User: The target is a metallopeptidase from unclassified Caudoviricetes.

Target sequence: MLELKTTIQVKIHNNTYNVHLVDEHSKYLIMDDGETHCGITNFVTKNIYIRNDLNDDSLKYTLYHEITHAYIESYGLLQVDWDDEIVADFVANYMIDIFKTIDEITSKLRKVVVNYETNKKKNNKHNF

Starting binder: MEEEEELSEEVLERFQEEFKEIFKKYKKKFKKKNKIEVLVQLLIEGEELEEKLLEEEEEKKEKK

The two are predicted to dock like this:
Amino acid sequence: MLELKTTIQVKIHNNTYNVHLVDEHSKYLIMDDGETHCGITNFVTKNIYIRNDLNDDSLKYTLYHEITHAYIESYGLLQVDWDDEIVADFVANYMIDIFKTIDEITSKLRKVVVNYETNKKKNNKHNF
Amino acid sequence: MEEEEELSEEVLERFQEEFKEIFKKYKKKFKKKNKIEVLVQLLIEGEELEEKLLEEEEEKKEKK
């Protein structure tokens, strides 16, 4: 029962996070509440785990959710009382960089999926 | 050597103006639980605005 994993590395500030696609039954998706989540960010090990069967909208939302956690931790904002000034500063400093990080992840994921599906179809062009 | 392509000055100025209105929508929501959820929604709307403005800039270049 070999589990196929996809791992993508991204830099967030001075941290390198590994983003893993894992099966929906993976133990890495279970939090302390015993429920399975669509994604989990581990600040200690610098690993982000994302469920591998999400549709495009759910994947986008889940990536933003987990990557935002990673940014908040990496820039030392976990213990800050968030008000609208802190939000404005966060957005001013990091929003464009977050967009680029999400684009990097989704671009790499699309290449993996397209390669598998396109190789099985005769009619489609490859985008390598 | 592919550097990140930055927003043009015109697009950046429009982004800043229009994003200010989006931010006002979310400003009142930050007093609720789930501040991360509100922040994530704000970020996604910002990305959608960026895409819209880049698309409009591309349309202008095509008319020239």
């Amino acid at each position: 029962m070999l589990e196929l994993k996809t791992t993508i590395q991204v830099k967030i500030h001075n941290n390198t996070y590994n983003v893993h696609l894992v099966d929906e039954h993976s133990k890495y998706l279970i939090m302390d509440d015993g429920e399975t989540h669509c994604g989990i960010t581990n600040f200690v090990t610098k690993n982000i785990y994302i469920r591998n069967d999400l549709n495009d909208d759910s994947l986008k939302y889940t990536l933003y959710h987990e990557i935002t956690h990673a940014y908040i931790e990496s820039y030392g904002l976990l213990q800050v009382d968030w008000d609208d000034e802190i939000v404005a500063d966060f957005v001013a400093n990091y929003m464009i960089d977050i967009f680029k990080t999400i684009d990097e992840i989704t671009s790499k994921l699309r290449k993996v999926v397209v390669n598998y599906e396109t190789n099985k179809k005769k009619n489609n062009k490859h985008n390598f | 050597m592919e550097e990140e392509e930055e927003l043009s000055e015109e697009v950046l100025e429009r982004f800043q103006e229009e994003f200010k209105e989006i931010f006002k929508k979310y400003k009142k929501k930050f007093k609720k639980k789930n501040k991360i959820e509100v922040l994530v929604q704000l970020l996604i709307e910002g990305e959608e605005l960026e895409e819209k403005l880049l698309e409009e800039e591309e349309e202008k270049k095509e008319k020239k």

Model: All structures and binding effects here are model predictions, so experiments might show something different.

User: What does the first trial, E4F/I36F, do to the binder?

Model: Binder E4 has no stable partner, while I36 rests against target H69. The pair scores above the start and is carried forward. F4 grazes target I96, and F36 spreads across target H65, T68, H69 and I72. The ring's broader coverage probably helps, though neither mutation is tested alone.

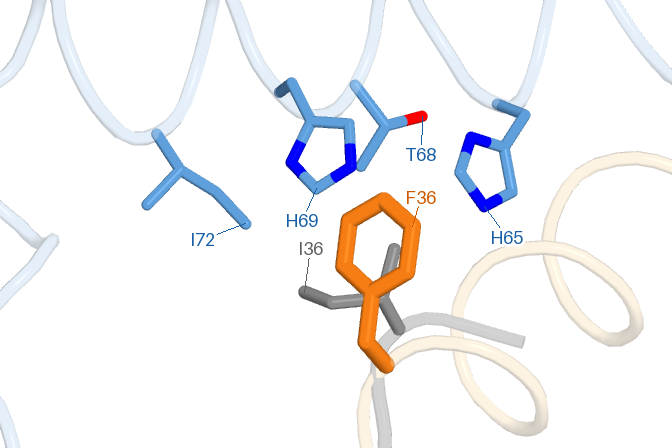
I36F beside target H65, T68, H69 and I72, with the old side chain gray, the new one orange and target residues blue. In every panel, a dashed line is a polar contact in that particular model; the text goes by what most predictions agree on, which may be fewer bonds.

User: How about F23N/K27R?

Model: F23 covers target V87 and A88, and K27 forms a salt bridge with target D84. Predicted affinity is lower, so the pair is dropped. N23 makes no lasting contact and R27 hardly reaches D84, suggesting that both a hydrophobic contact and a charge pair are forfeited.

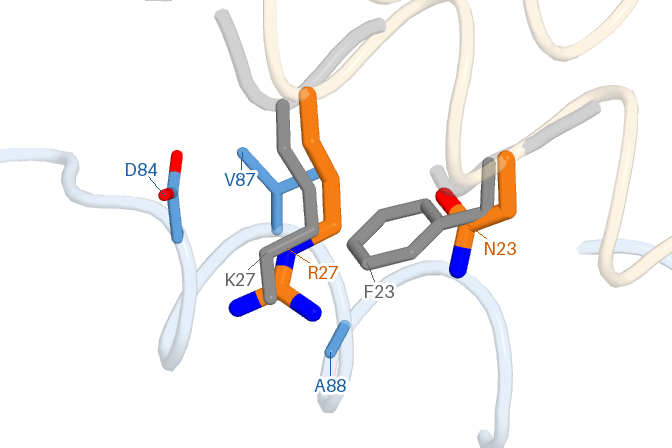
F23N/K27R with target D84, V87 and A88.

User: What happens with F36S/E47Y?

Model: F36 covers the patch around target H69, while E47 pairs with target K60 and touches Y64 and F99. The calculation strongly disfavors this variant. It cannot be placed reliably, so its contacts are unknown; losing the ring or the salt bridge could be responsible.

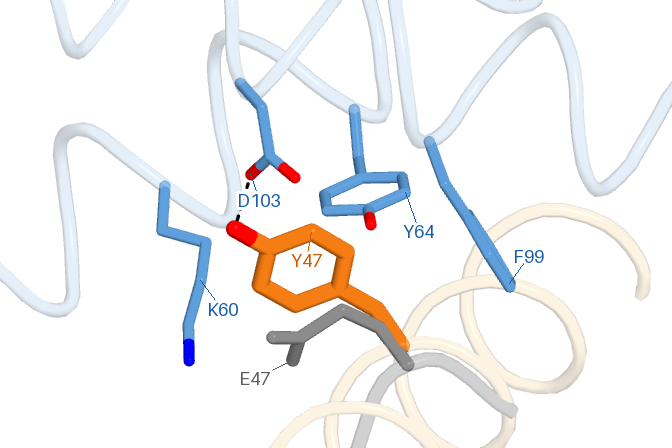
E47Y with target K60, Y64, F99 and D103.

User: And E3L/L42K?

Model: E3 sits near the like-charged target D103, and L42 brushes target V87 and V91. The result scores far below the best design so far, with no dependable binding arrangement. Lysine may be costly beside those nonpolar valines, but its effect is not isolated.

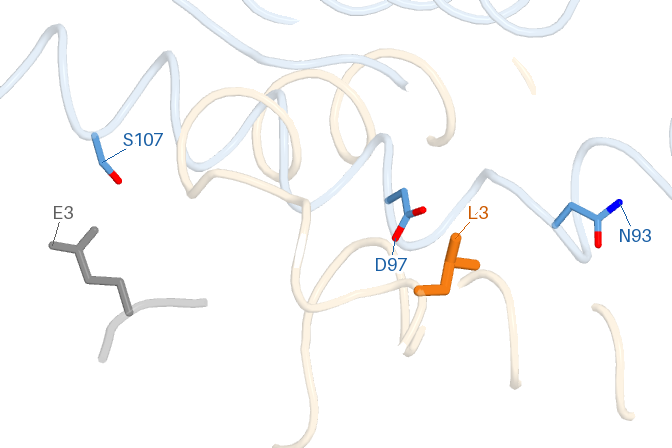
E3L laid onto the earlier design's pose, with target N93, D97 and S107.

User: What does F19I/E47V do?

Model: F19 lies against target V91 and M95, and E47 meets target K60, Y64 and F99. The combination is predicted to be very damaging. Its placement is uncertain, but both replacements are smaller and branch near the backbone, which could reduce contact and helix stability.

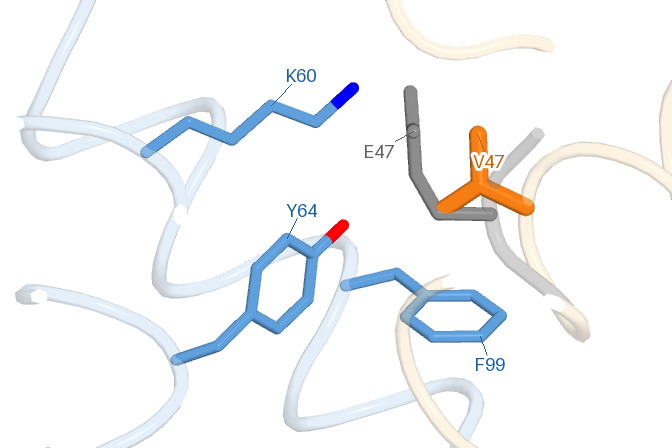
E47V with target K60, Y64 and F99.

User: How does E2R/E3D/L43R/E47D fare?

Model: E2 has no regular partner, E3 is near target D103, L43 contacts target Y64, T68 and M95, and E47 bridges to target K60. Predicted affinity is much lower, and no trustworthy complex emerges. Burying arginine's charge in leucine's largely hydrophobic site is one plausible cause.

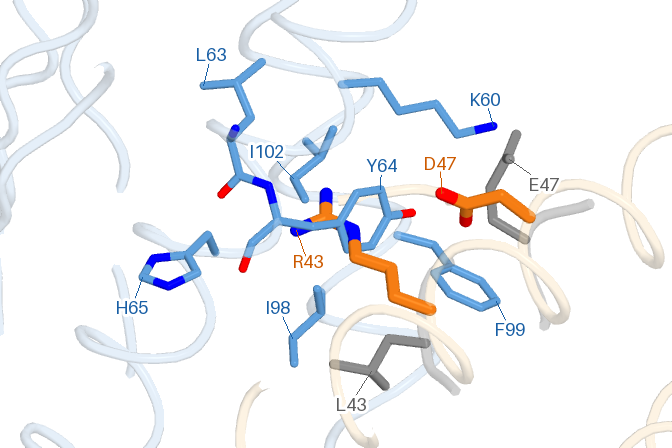
L43R/E47D laid onto the earlier design's pose, with target residues including K60, Y64, I98 and F99.

User: What about E6D/L43V?

Model: Loop residue E6 makes no consistent contact, whereas L43 touches target Y64, T68 and M95. This trial scores far below the best design so far. D6 stays free and V43 keeps only Y64. Valine seems too short, despite gains elsewhere such as a salt bridge from binder K35 to target D81.

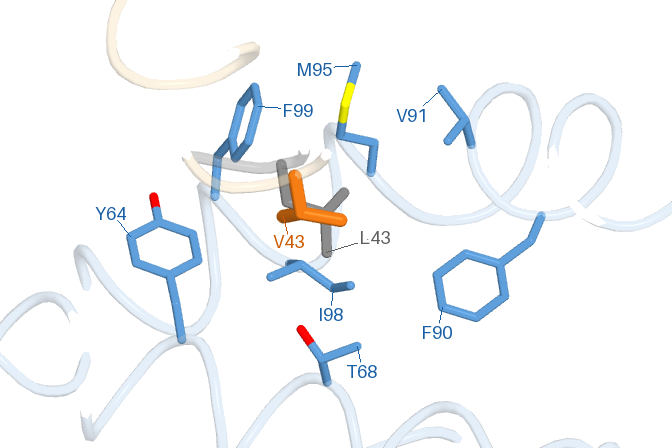
L43V with target residues including Y64, T68 and M95.

User: And F19W/F30V?

Model: On the binder's first helix, F19 meets target V91 and M95, and F30 meets target V87. The pair is heavily disfavored by the calculation. W19 keeps both partners, but V30 loses contact and binder K27 loses its bridge to target D84. That end of the helix may be less securely seated.

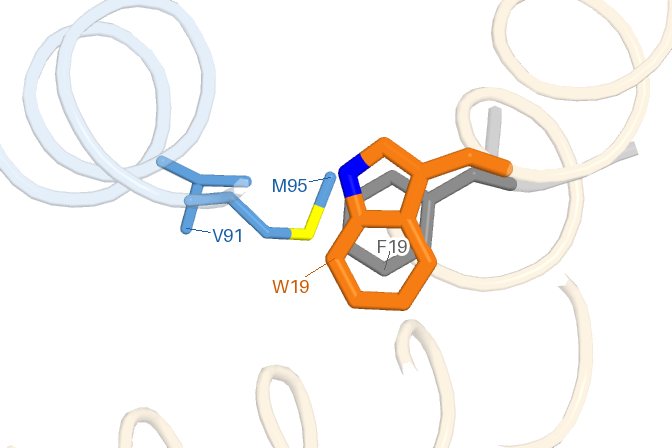
F19W with target V91 and M95.

User: What comes of E3Q/L43P?

Model: E3 neighbors target D103, and L43 rests on target Y64, T68 and M95. Predicted affinity falls sharply, with no reliable placement. Proline lacks the backbone hydrogen a helix needs, so it probably disrupts the binder's second helix.

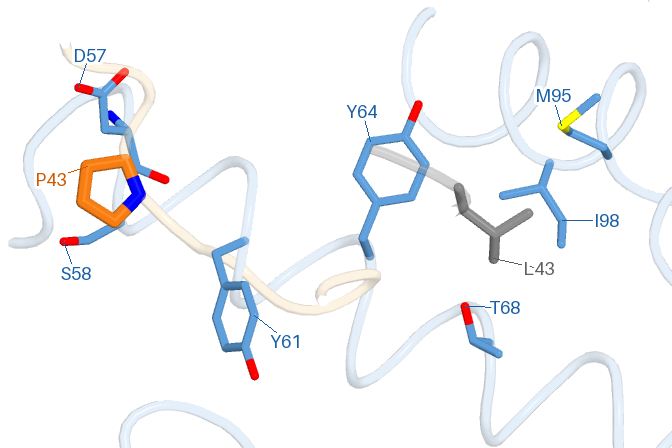
L43P laid onto the earlier design's pose, with target residues including Y61, Y64, T68 and M95.

User: How about E2D/F4H/L43F/G46A?

Model: E2 is free, F4 skims target I96, L43 contacts target Y64, T68 and M95, and G46 just reaches target F99. The set is predicted to be severely damaging. D2 and H4 have no stable partners, yet F43 meets target Y64, F90, V91, M95 and I98, and A46 meets M95 and F99. Those gains do not explain the outcome. Crowding is possible, since binder positions 39 and 43 both lose target T68.

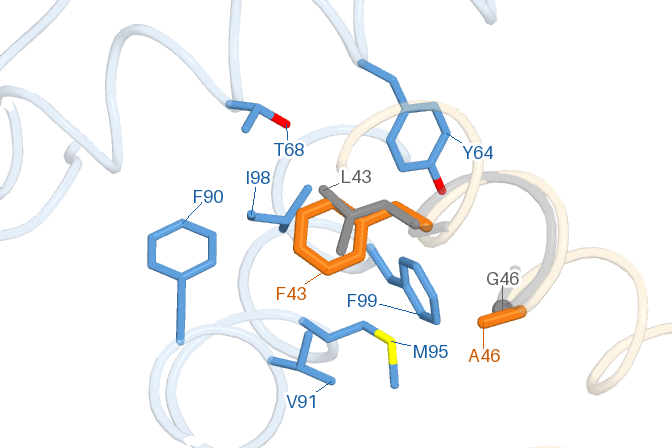
L43F/G46A with target Y64, T68, F90, V91, M95, I98 and F99.

User: What does E50Y/E62A do?

Model: E50 leans on target F99, while E62 has no lasting contact. Predicted affinity is higher, making this the best design so far. Y50 covers target I96 as well as F99, binder L43 gains target I98, and A62 stays free. An aromatic ring likely suits this hydrophobic surface better than a carboxylate, although alanine could also stabilize the helix.

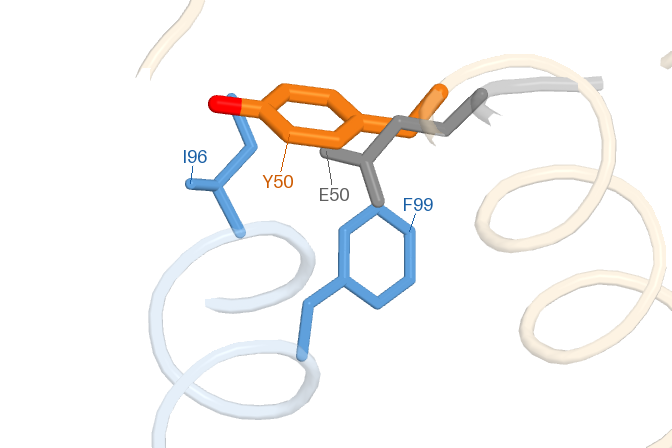
E50Y with target I96 and F99.

User: And E2G/E6P/K33R/E47K?

Model: E2 and K33 lack regular partners, E6 now pairs with target K100, and E47 bridges to target K60 while touching Y64 and F99. The calculation favors the set, and all four mutations are kept. G2, P6 and R33 make no steady contacts. K47 retains both aromatic neighbors and bridges to target D103 instead. Lysine's nonpolar stem and positive tip may fit that mixed surface, but the credit cannot be separated.

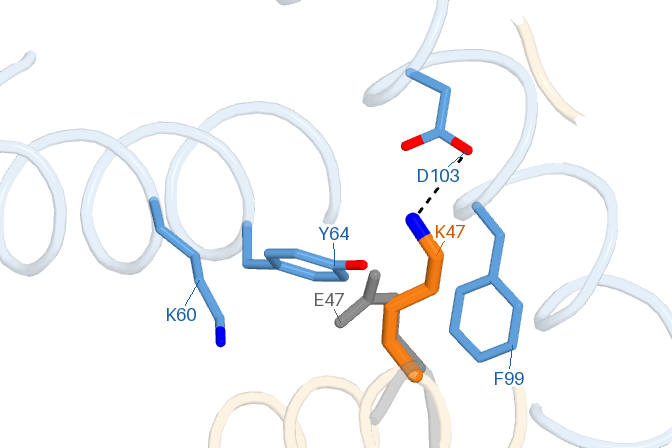
E47K with target K60, Y64, F99 and D103.

User: What happens with E3R/F36Y?

Model: E3 now touches target S107, and F36 spans target H65, T68, H69 and I72. The variant scores below the best design so far. R3 loses contact, Y36 keeps only I72, and binder K35 loses its hydrogen bond to target W82. The added hydroxyl may push the ring out of position.

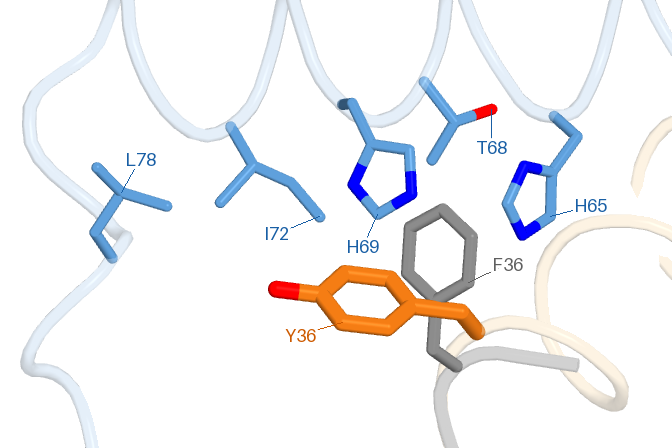
F36Y with target H65, T68, H69, I72 and L78.

User: How does F30M/E37I fare?

Model: F30 sits against target V87, and E37 hydrogen bonds to target Y61 and H65. The pair is predicted to be tolerated, scoring about the same, and is not adopted. M30 preserves the V87 contact, while I37 only grazes Y61. Methionine apparently can stand in for the ring, and E37's hydrogen bonds seem dispensable here, as do the binder K27 bridge and K35 hydrogen bond, which also disappear.

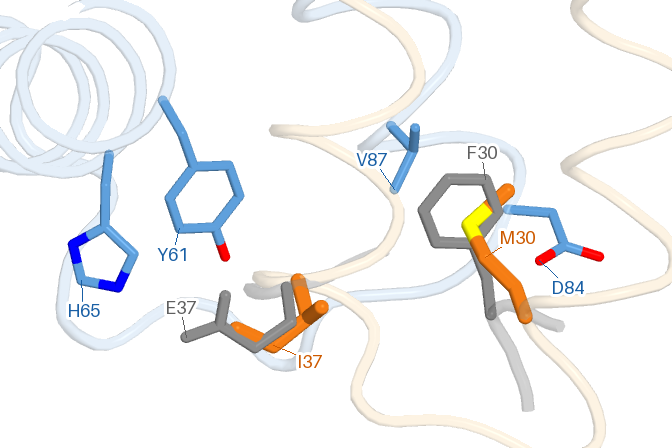
F30M/E37I with target Y61, H65, D84 and V87.

User: What about K35Q/E37N/I44M/K47L?

Model: K35 bonds to the backbone of target W82, and E37 to target Y61 and H65. I44 touches target Y61 and Y64, and K47 bridges to target D103. Predicted affinity is far lower. Q35 and M44 keep their partners, N37 makes only glancing contact, and L47 still meets target Y64 and F99. Losing the D103 bridge, along with one from binder E48 to target K60, may explain the drop.

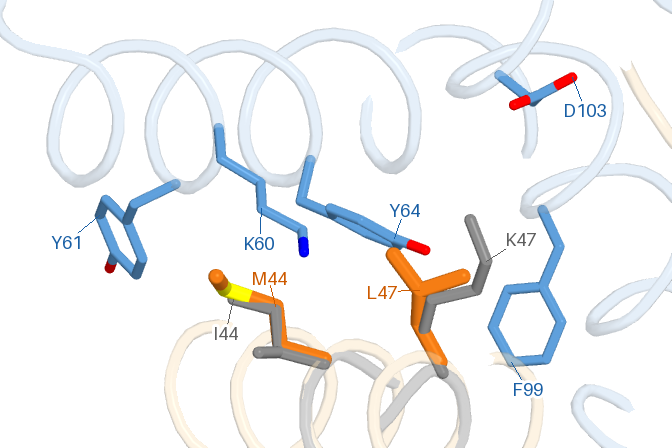
I44M/K47L with target K60, Y61, Y64, F99 and D103.

User: And E3K/L43P?

Model: E3 contacts target S107, and L43 sits among target Y64, T68 and M95. The calculation strongly disfavors the pair and gives no credible binding geometry. As with the earlier L43P variant, a distorted helix is the likely reason.

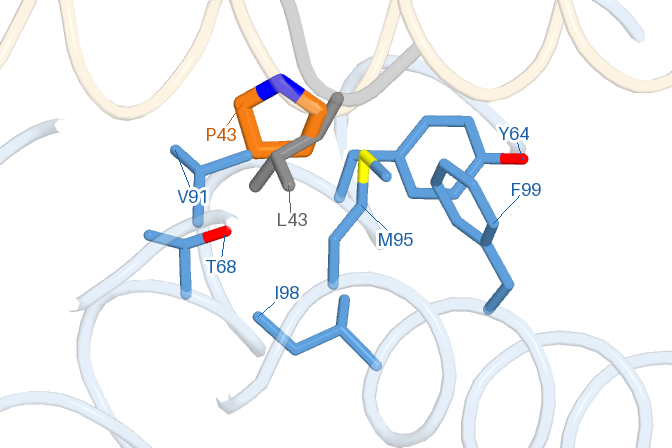
L43P with target Y64, T68, V91, M95, I98 and F99.

User: What does F19Y/E37R/L39I/L42D do?

Model: F19 covers target V91 and M95, and E37 bonds to target Y61 and H65. L39 meets target T68, W82 and F90, and L42 brushes target V87 and V91. The set scores far below the best design so far. Y19 keeps its partners, I39 trades T68 for V87, R37 skims Y61, and D42 skims V91. Charge beside a nonpolar patch and altered packing at 39 are both suspects.

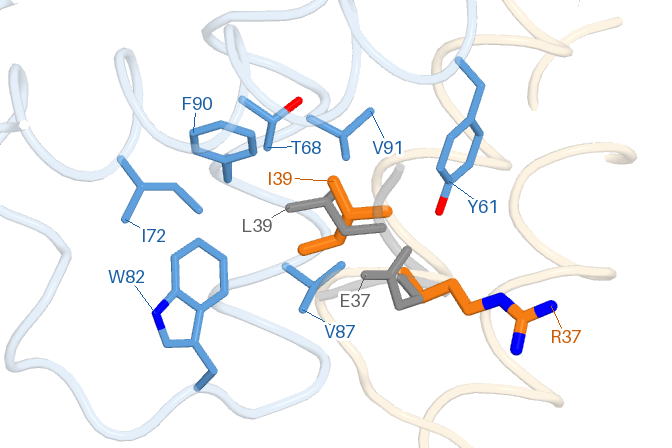
E37R/L39I with target residues including Y61, T68, W82, V87 and F90.

User: How about F4D/K47R?

Model: F4 now lies across target I96, F99, K100 and D103, while K47 touches target Y64 and F99 and pairs with D103. Predicted affinity is lower. R47 preserves lysine's contacts, but D4 has no stable partner, which points toward the lost phenylalanine without proving it.

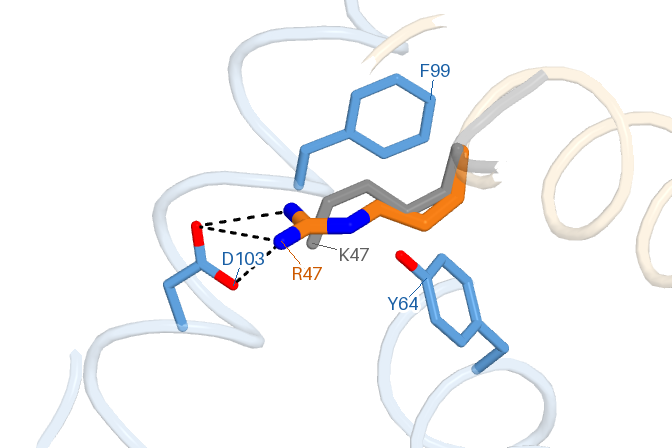
K47R with target Y64, F99 and D103.

User: What happens with E3S/F4L/L39P/Y50E?

Model: E3 touches target S107, F4 and Y50 share target I96 and F99, and L39 meets target T68, W82 and F90. The combination is predicted to be highly damaging. S3 and L4 disengage, E50 keeps only F99, and P39 swaps T68 for V87. Reduced aromatic coverage and a proline within the helix probably both contribute.

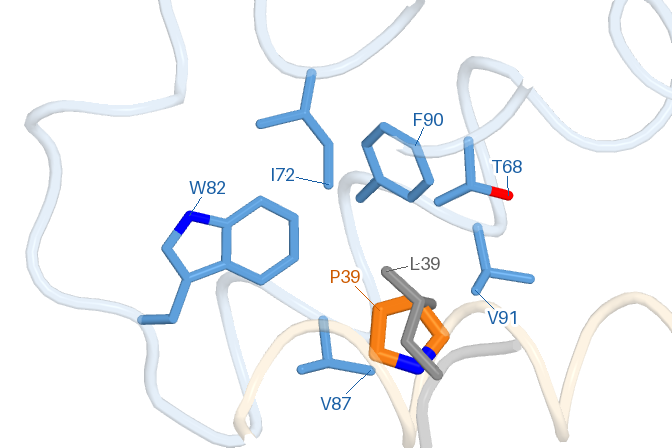
L39P with target T68, I72, W82, V87, F90 and V91.

User: Which design is best overall?

Model: It combines E4F/I36F, E50Y/E62A and E2G/E6P/K33R/E47K. Its interface is confidently modelled, and its predicted affinity is far higher than that of the start.

Final binder: MGEFEPLSEEVLERFQEEFKEIFKKYKKKFKKRNKFEVLVQLLIEGKELYEKLLEEEEEKKAKK

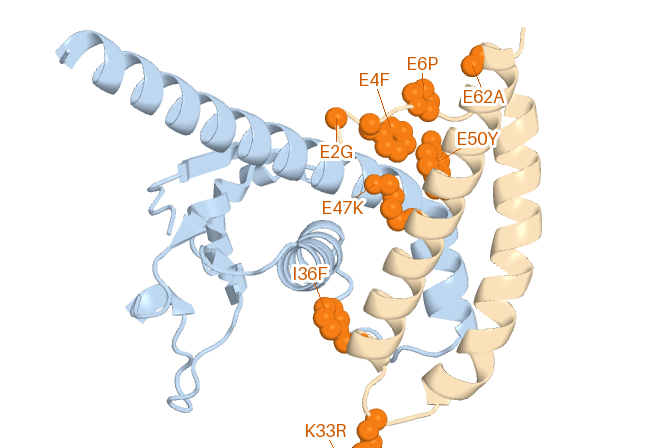
The final complex, with the target pale blue, the binder pale orange and side chains that differ from the start as orange spheres.

User: What does this target want from a binder?

Model: The predictions favor a closely fitted hydrophobic face bordered by complementary charges, though grouped mutations make each preference an inference. On the binder's second helix, that means phenylalanine at 36 against target H65, T68, H69 and I72, leucine at 39 against target W82 and F90, and leucine at 43 between target Y64 and M95. Binder V40 and I44 cover target Y61 and Y64.

On the first helix, F15, F19, F23 and F30 cover the target's nonpolar strip from V87 to I96, with methionine apparently acceptable at 30. Favored designs also put aromatic rings at binder 4 and 50 over target I96 and F99, and a long positive side chain at 47 near target D103, while binder E48 pairs with target K60.

The calculation disfavors variants with proline in the second helix, charge at 42 or 43, smaller or bulkier residues at 43, tyrosine at 36, or small polar replacements for the contacting phenylalanines. Extra contacts alone do not ensure higher predicted affinity.